A phenylalanine on one strand of the target, a phosphoesterase from a Planctomycetota bacterium, is ringed by four side chains of the starting nanobody. All structures and outcomes here come from computation, not from experiment.

Target: MEFVWVVPRSALFPEATPNGFLALEADQLESKLLGPARDEGFFIERRYAETHPEFKQPIPYVAICQEDKVLCLTRLSTQGEKRLHGKKSIGVGGHINPCDQSDGDIFANACHRELHEELILPSDAVLLLTPVGIINDDTSAVGAVHLGLVYRLDASQLNVSIRETDAMAGEFQTLTDLRSLASSPESSFETWSSFLLTSGVLELQTS

Starting nanobody: QVQLQESGGGLVQAGGSLRLSCAASGNINSKGQVGWYRQAPGKEREFVAAIKSNGRRFYADSVKGRFTISRDNAKNTVYLQMNSLKPEDTAVYYCASDFYTYWGQGTQVTVSS

Structure prediction before any mutation:
């Protein structure tokens, strides 16, 4: 039996429910979403959560940035038989698990765990995570039970590589190129990555 | 290590009430939550109610307004007050403590029509 962290929808969206990417500065995100989410969040069995959109499953979604480039991930299919490239993503993350409820902040704990599960990073590195907003997509059954918590990781001083290279390819690409690809009708990006790329929020950090 | 023991189940007529107890041998309310789950014959175990260390309470839609979860920290016990019981509430009721590694053996609730 698997348990996931959820927050009642009414605690996250007491009035209007946003769709797509909503940019929020760190203080606004903290006071309007993360604070209330910590108070109202609890663990529930995953199968119940997946069929009850009155609960949202917050999903850390971390973009890995090196100056004007972002790590673009591609899920790989079985070699020799299938297409070698699946959908593209610029977000690293997943469900918040019971182990994330330890000392410190549950969101930071989940971000760190997910980053180390997907990437090879120095174990003693300080990970500079900046919250930038949320993603909500109630237009699909899967989207209706999830909420993206969007963070930026400044990886300009980090060596970053993919942990499971047989399952995932990774390449840093410029935000300009990625945004052009995400805006194309033939876009191969997953929905949340498309929202984030076309919002332009990551481009505001170019030095 | 935490051991959990449910009690208070039984046979009750529809519209009746029962109060379940979940007593623990260790600290039941350290950093997490305590929950009640139930399993009817031939069905999967499903969420009923949860209470957090900060006192917030959560309920499945099917029981909201009829069931109340509560805690007595001095007795290290969590309760489920079940009112307006329906035949659909017939199940084995389990409590589960923090980190979901500790489950009780369950207590049977049977609601006759």
């Amino acid at each position: 039996m698997e348990f996931v962290w959820v927050v009642p929808r009414s605690a996250l969206f007491p009035e209007a429910t946003p769709n797509g990417f909503l940019a929020l500065e760190a203080d606004q995100l903290e006071s309007k979403l993360l604070g209330p989410a910590r108070d109202e969040g609890f663990f529930i069995e995953r199968r119940y959560a997946e069929t009850h959109p009155e609960f949202k499953q917050p999903i850390p979604y971390v973009a890995i940035c090196q100056e004007d480039k972002v790590l673009c991930l591609t899920r790989l299919s079985t070699q020799g038989e299938k297409r070698l490239h699946g959908k593209k993503s610029i977000g690293v993350g997943g469900h918040i698990n019971p182990c994330d409820q330890s000392d410190g902040d549950i969101f930071a704990n989940a971000c760190h765990r997910e980053l180390h599960e997907e990437l090879i990073l120095p174990s003693d590195a300080v990970l500079l995570l900046t919250p930038v907003g949320i993603i909500n997509d109630d237009t699909s059954a899967v989207g209706a039970v999830h909420l993206g918590l969007v963070y930026r990781l400044d990886a300009s001083q980090l060596n970053v590589s993919i942990r499971e290279t047989d399952a995932m390819a990774g390449e840093f690409q410029t935000l300009t190129d990625l945004r052009s690809l995400a805006s194309s009708p033939e876009s191969s990006f997953e929905t949340w990555s498309s929202f984030l790329l076309t919002s332009g929020v990551l481009e505001l950090q170019t030095s | 290590q935490v051991q959990l023991q449910e009690s208070g189940g039984g046979l009750v007529q529809a519209g009746g009430s029962l109060r379940l107890s979940c007593a623990a041998s260790g600290n039941i309310n350290s950093k997490g939550q305590v929950g009640w789950y139930r399993q009817a014959p031939g069905k999967e175990r499903e969420f009923v109610a949860a209470i957090k260390s900060n006192g917030r309470r959560f309920y499945a839609d099917s029981v909201k307004g009829r069931f109340t979860i509560s805690r007595d920290n001095a007795k290290n016990t969590v309760y489920l007050q079940m009112n307006s019981l329906k035949p659909e509430d017939t199940a084995v009721y389990y409590c589960a403590s923090d980190f979901y590694t500790y489950w009780g053996q369950g207590t049977q609730v049977t609601v006759s029509s």

That residue is the target's Phe42. Numbering is sequential along each chain rather than by an antibody scheme. Every edit is to the binder, and each mutant is built on and compared with the current lead.

## Positions 99 and 101

What happens when CDR3 takes Phe99 to Tyr and Thr101 to Lys?

Prediction: Computed binding goes up, and both edits carry forward. The ring at 99 keeps the target's Gln101 and trades its Pro98 for Phe43. Binder residue 101 makes no steady contact either way, and binder Lys31 loses a salt bridge to target Asp103. The new aromatic packing may help, but neither edit is tested alone.

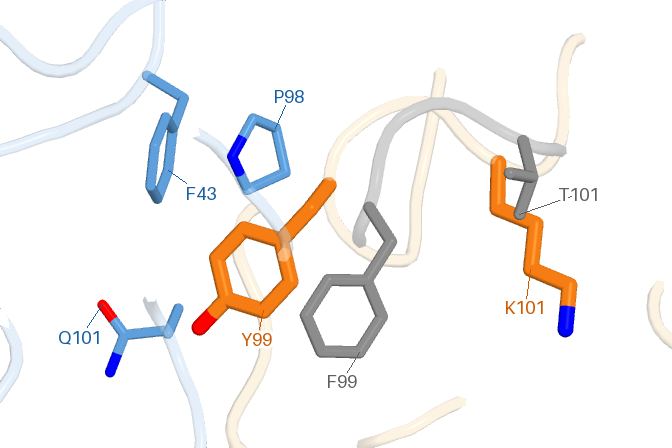
Phe99 to Tyr and Thr101 to Lys near target Phe43, Pro98 and Gln101, with old side chains gray, new ones orange and target residues blue. These views use one predicted model apiece and draw its polar contacts as dashes; the description keeps to bonds found in a majority of the models.

## An acid at 100

How does Tyr100 to Asp, in CDR3, fare?

Prediction: It is expected to hurt badly. Tyrosine packs against target Phe3 and Phe43 and hydrogen-bonds to the Phe43 backbone, while aspartate keeps only Phe3. Binder Tyr37 also loses its hold on target Met1 and the Glu45 backbone. A short, charged group probably suits this aromatic patch poorly.

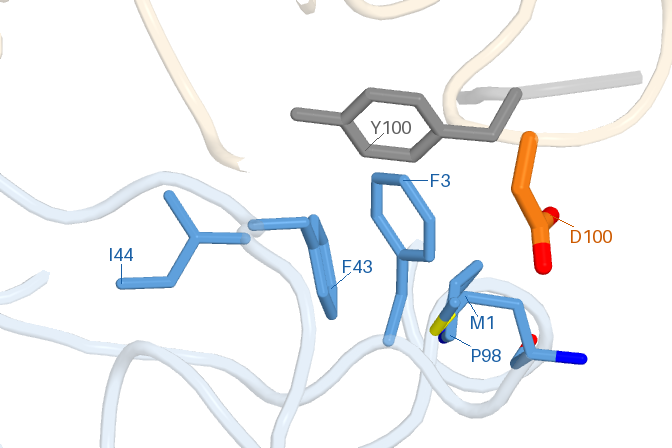
Tyr100 to Asp beside target Phe3 and Phe43.

## Serine at 100

What about Tyr100 to Ser?

Prediction: This edit is predicted to weaken binding, though less severely. Serine also retains only target Phe3, and binder Tyr37 lets go of target Met1 and Glu45. Since a neutral residue falls short too, the missing ring seems to matter, with charge perhaps adding a penalty.

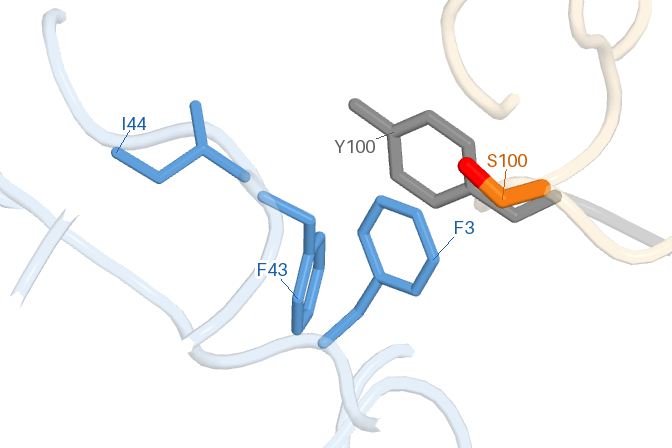
Tyr100 to Ser with target Phe3, Phe43 and Ile44.

## Positions 53 and 58

What do Ser53 to Gly and Phe58 to Tyr do in CDR2?

Prediction: The pair is expected to help, and this mutant becomes the current lead. Tyr58 still lies against target Pro8 and Phe42, and a hydrogen bond to the Glu40 backbone replaces packing on that residue. Position 53 has no steady contact, but glycine could alter the loop's shape, so the credit cannot be divided.

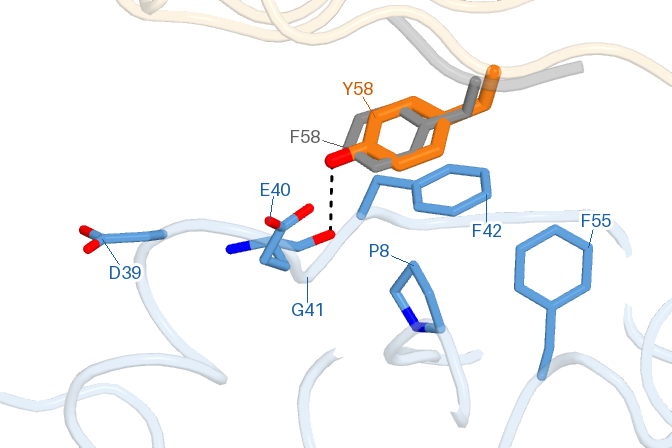
Phe58 to Tyr among target Pro8, Glu40 and Phe42.

## Histidine at 56

Does Arg56 to His, in CDR2, make a difference?

Prediction: Computed binding stays about level, and arginine remains. Histidine preserves the contacts with target Asp39 and replaces the salt bridge to Glu40 with a hydrogen bond. Binder Tyr58 gains a bond to Glu40 too, which may compensate.

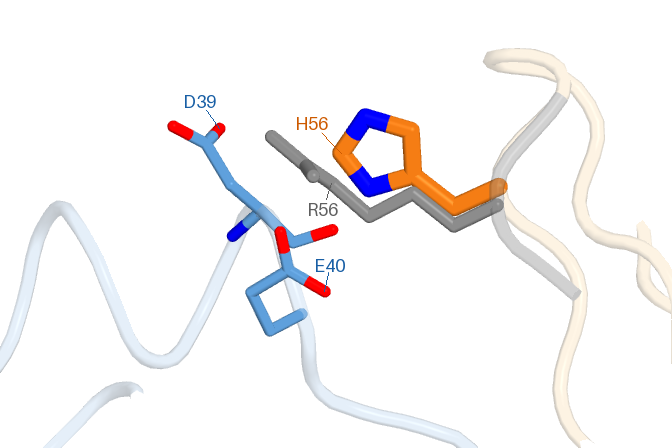
Arg56 to His next to target Asp39 and Glu40.

## Tryptophan at 99

What follows from Tyr99 to Trp?

Prediction: Computed binding goes down. The larger ring keeps target Phe43 and Gln101 and also reaches Pro98, so the contacts do not explain the decline.

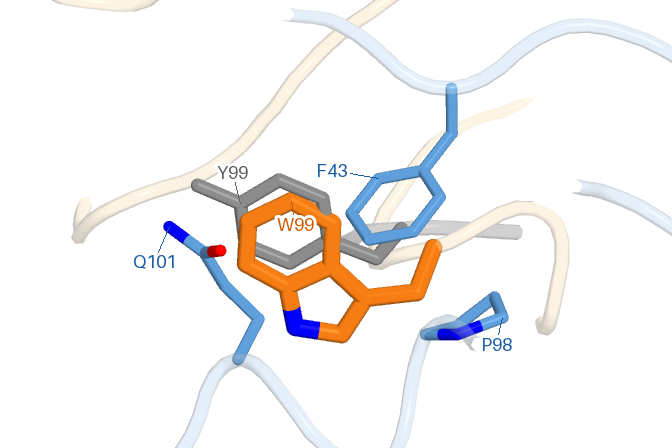
Tyr99 to Trp with target Phe43, Pro98 and Gln101.

## Positions 52 and 59

How do Lys52 to Asn and Tyr59 to Phe play out in CDR2?

Prediction: They are predicted to weaken binding sharply. Lys52 packs on target Gly41 and Phe42 and bonds to the backbones of Arg38, Asp39 and Gly41, where a helix ends and exposed carbonyls typically welcome a positive charge. Asparagine keeps only the Gly41 bond, while Phe59 merely grazes target Phe55. Losing lysine is the likelier cause, though it is not isolated.

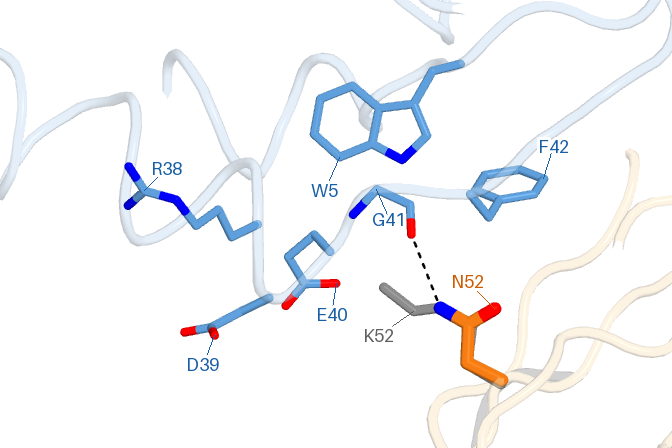
Lys52 to Asn near target Arg38, Asp39, Gly41 and Phe42.

## Positions 99 and 100

What comes of Tyr99 to Phe with Tyr100 to His?

Prediction: A large drop in computed binding. Phe99 keeps the same partners. His100 still meets target Phe3 and Phe43 but lacks the backbone hydrogen bond, and binder Tyr37 again loses target Met1 and its Glu45 bond. The resemblance to the earlier mutants points toward position 100.

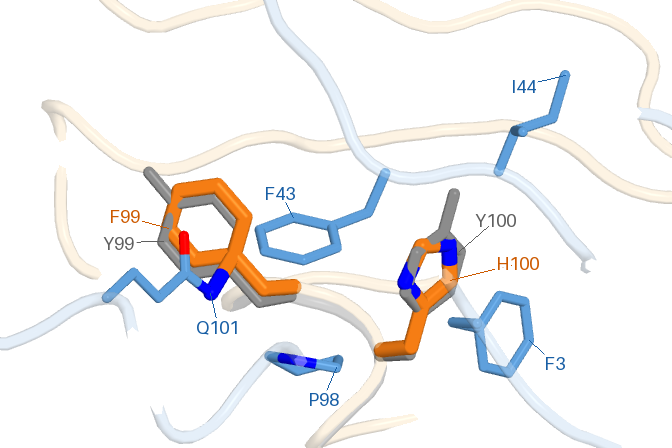
Tyr100 to His and Tyr99 to Phe by target Phe3, Phe43 and Gln101.

## Tyrosine at 54

What is the effect of Asn54 to Tyr, in CDR2?

Prediction: The edit is expected to hurt greatly. Asparagine hydrogen-bonds to the backbone of target Asp39, whereas tyrosine finds no steady partner, and binder Lys52 slips off target Phe42. A compact polar group appears to fit this turn better.

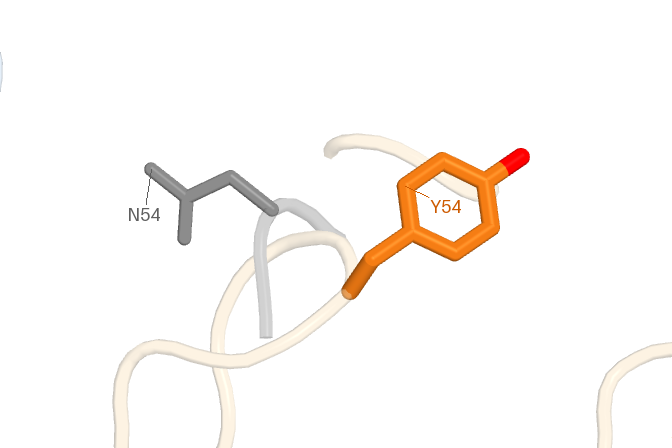
Asn54 to Tyr, with the old binder laid onto the new pose and no target residue close enough to draw.

## Tryptophan at 58, glycine at 99

Where do Tyr58 to Trp and Tyr99 to Gly lead?

Prediction: Computed binding falls steeply. Trp58 keeps the bond to the target's Glu40 backbone but leaves Pro8, and it packs on Gly41 and Phe42, where binder Lys52 loses its packing. Gly99 gives up target Phe43 and Gln101 and only brushes Pro98. Crowding at 58, a gap at 99 or both could be responsible.

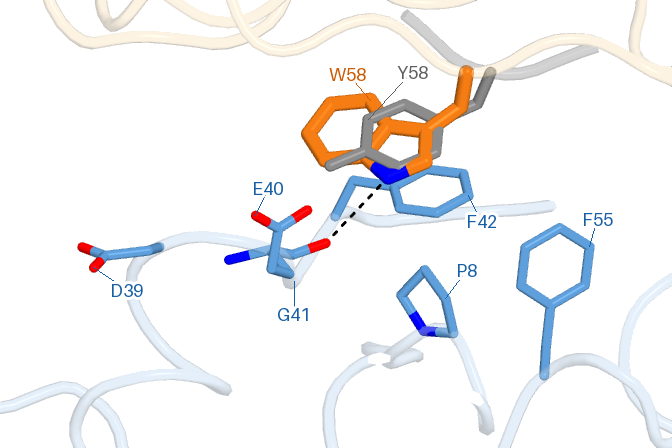
Tyr58 to Trp among target Pro8, Glu40, Gly41 and Phe42.

## Phenylalanine at 58, tryptophan at 99

How does Tyr58 to Phe combine with Tyr99 to Trp?

Prediction: The combination is predicted to weaken binding. Phe58 packs on target Pro8, Glu40 and Phe42 without the hydrogen bond, and Trp99 adds target Pro98. Trp99 alone is also expected to hurt, so this says little about the hydroxyl at 58.

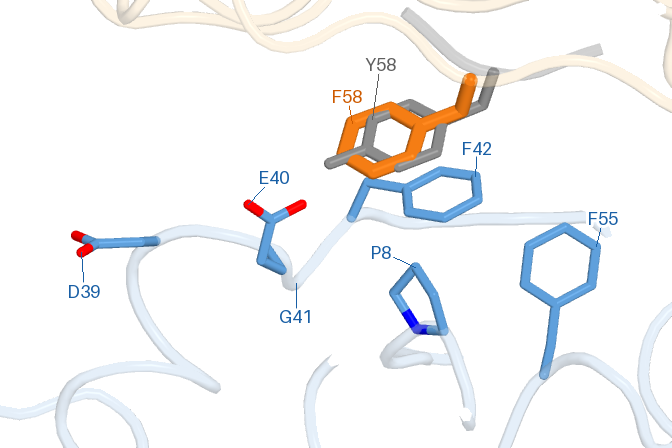
Tyr58 to Phe beside target Pro8, Glu40 and Phe42.

## Positions 52 and 58

What if Lys52 to His accompanies Tyr58 to Leu?

Prediction: Together they are expected to hurt severely. His52 touches target Phe42 but makes none of lysine's backbone bonds. Leu58 keeps target Phe42 and gains Phe55 while losing Pro8 and Glu40, and the binder's Tyr37 and Phe47 shed contacts too. Hydrophobic packing apparently cannot replace the polar network, though the edits are not separated.

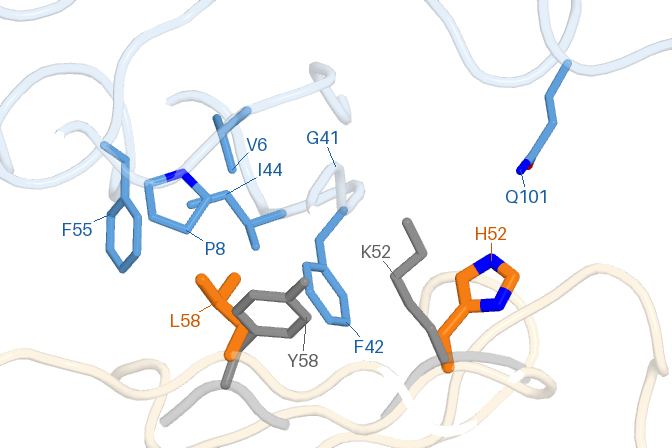
Tyr58 to Leu and Lys52 to His around target Pro8, Gly41, Phe42 and Phe55.

## Glutamate at 33

What does Gln33 to Glu do in CDR1?

Prediction: This edit is predicted to strengthen binding, and it joins the current lead. Residue 33 keeps its hydrogen bond to the target's Phe43 backbone and shifts its packing from Phe43 to Phe42. Binder Lys52 and Tyr58 gain contacts with target Glu40, though Lys52 loses its Asp39 bond. Glutamate forms no salt bridge with the target, so the benefit may be indirect.

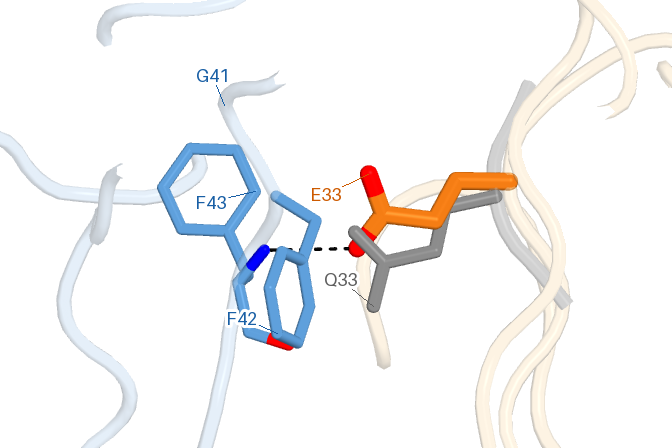
Gln33 to Glu with target Gly41, Phe42 and Phe43.

## Positions 58 and 99 alongside Glu33

With Glu33 present, how do Tyr58 to Phe and Tyr99 to Trp fare?

Prediction: Computed binding is essentially unchanged, and both tyrosines stay. Phe58 keeps its packing but forfeits the hydrogen bonds to target Glu40, while binder Lys52 regains target Asp39. Trp99 has the same partners as tyrosine. The cost of this pair seems to depend on the surrounding design.

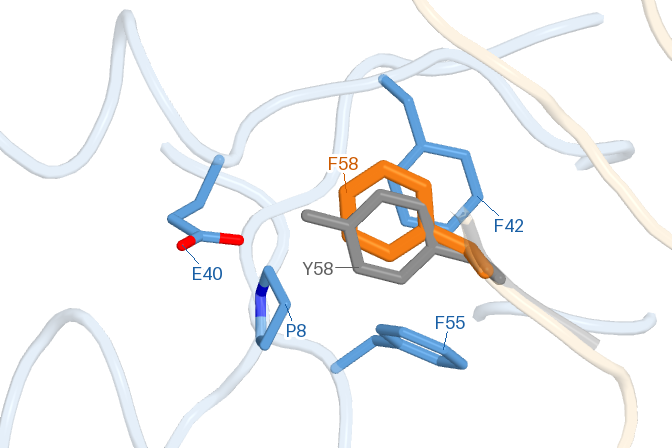
Tyr58 to Phe near target Pro8, Glu40 and Phe42.

## Positions 58 and 100

What results from Tyr58 to Phe with Tyr100 to Val?

Prediction: Computed binding goes far down. Phe58 again drops its bonds to target Glu40. Val100 reaches target Phe3, Phe43 and Pro98 but lacks the backbone bond, and binder Tyr37 exchanges Met1 and its Glu45 bond for a bond to Phe43. Phe58 is tolerated in the previous mutant, making valine the likelier cause.

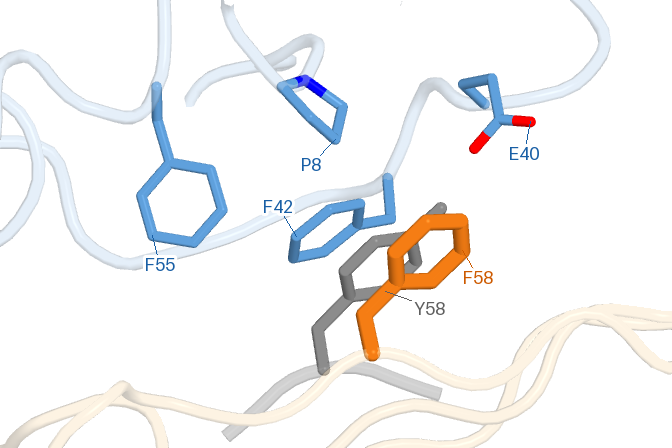
Tyr58 to Phe against target Pro8, Glu40 and Phe42.

## What the target wants

The best design carries Gln33 to Glu, Ser53 to Gly, Phe58 to Tyr, Phe99 to Tyr and Thr101 to Lys. It is predicted to bind far better than the start, with a confidently modelled interface.

Final nanobody: QVQLQESGGGLVQAGGSLRLSCAASGNINSKGEVGWYRQAPGKEREFVAAIKGNGRRYYADSVKGRFTISRDNAKNTVYLQMNSLKPEDTAVYYCASDYYKYWGQGTQVTVSS

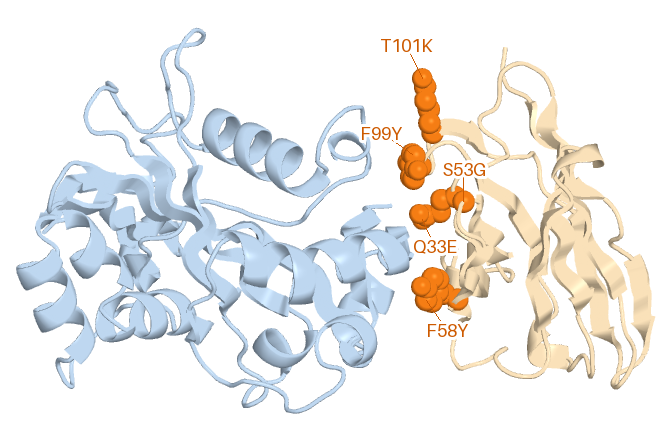
The final complex, with the target pale blue, the binder pale orange and the changed side chains as orange spheres.

The predictions favor aromatic packing combined with hydrogen bonds to the target's backbone. Binder Tyr100 supplies both at target Phe3 and Phe43, and every mutant replacing it also costs Tyr37 its bond to target Glu45. The binder's framework residues Tyr37, Phe47 and Trp103, never edited, extend the aromatic surface.

Around target Asp39 to Phe42, the predictions favor a long, positive Lys52, a compact, polar Asn54, and a hydrogen-bond donor at 56, either arginine or histidine. They prefer glutamate to glutamine at 33, and rings at 58 and 99, where tyrosine serves well although its hydroxyl is not shown to be essential.

They argue against replacing Tyr100, putting a bulky ring at 54, or trading Lys52's backbone bonds for packing. Tryptophan at 58 or 99 brings no predicted gain in any mutant tried.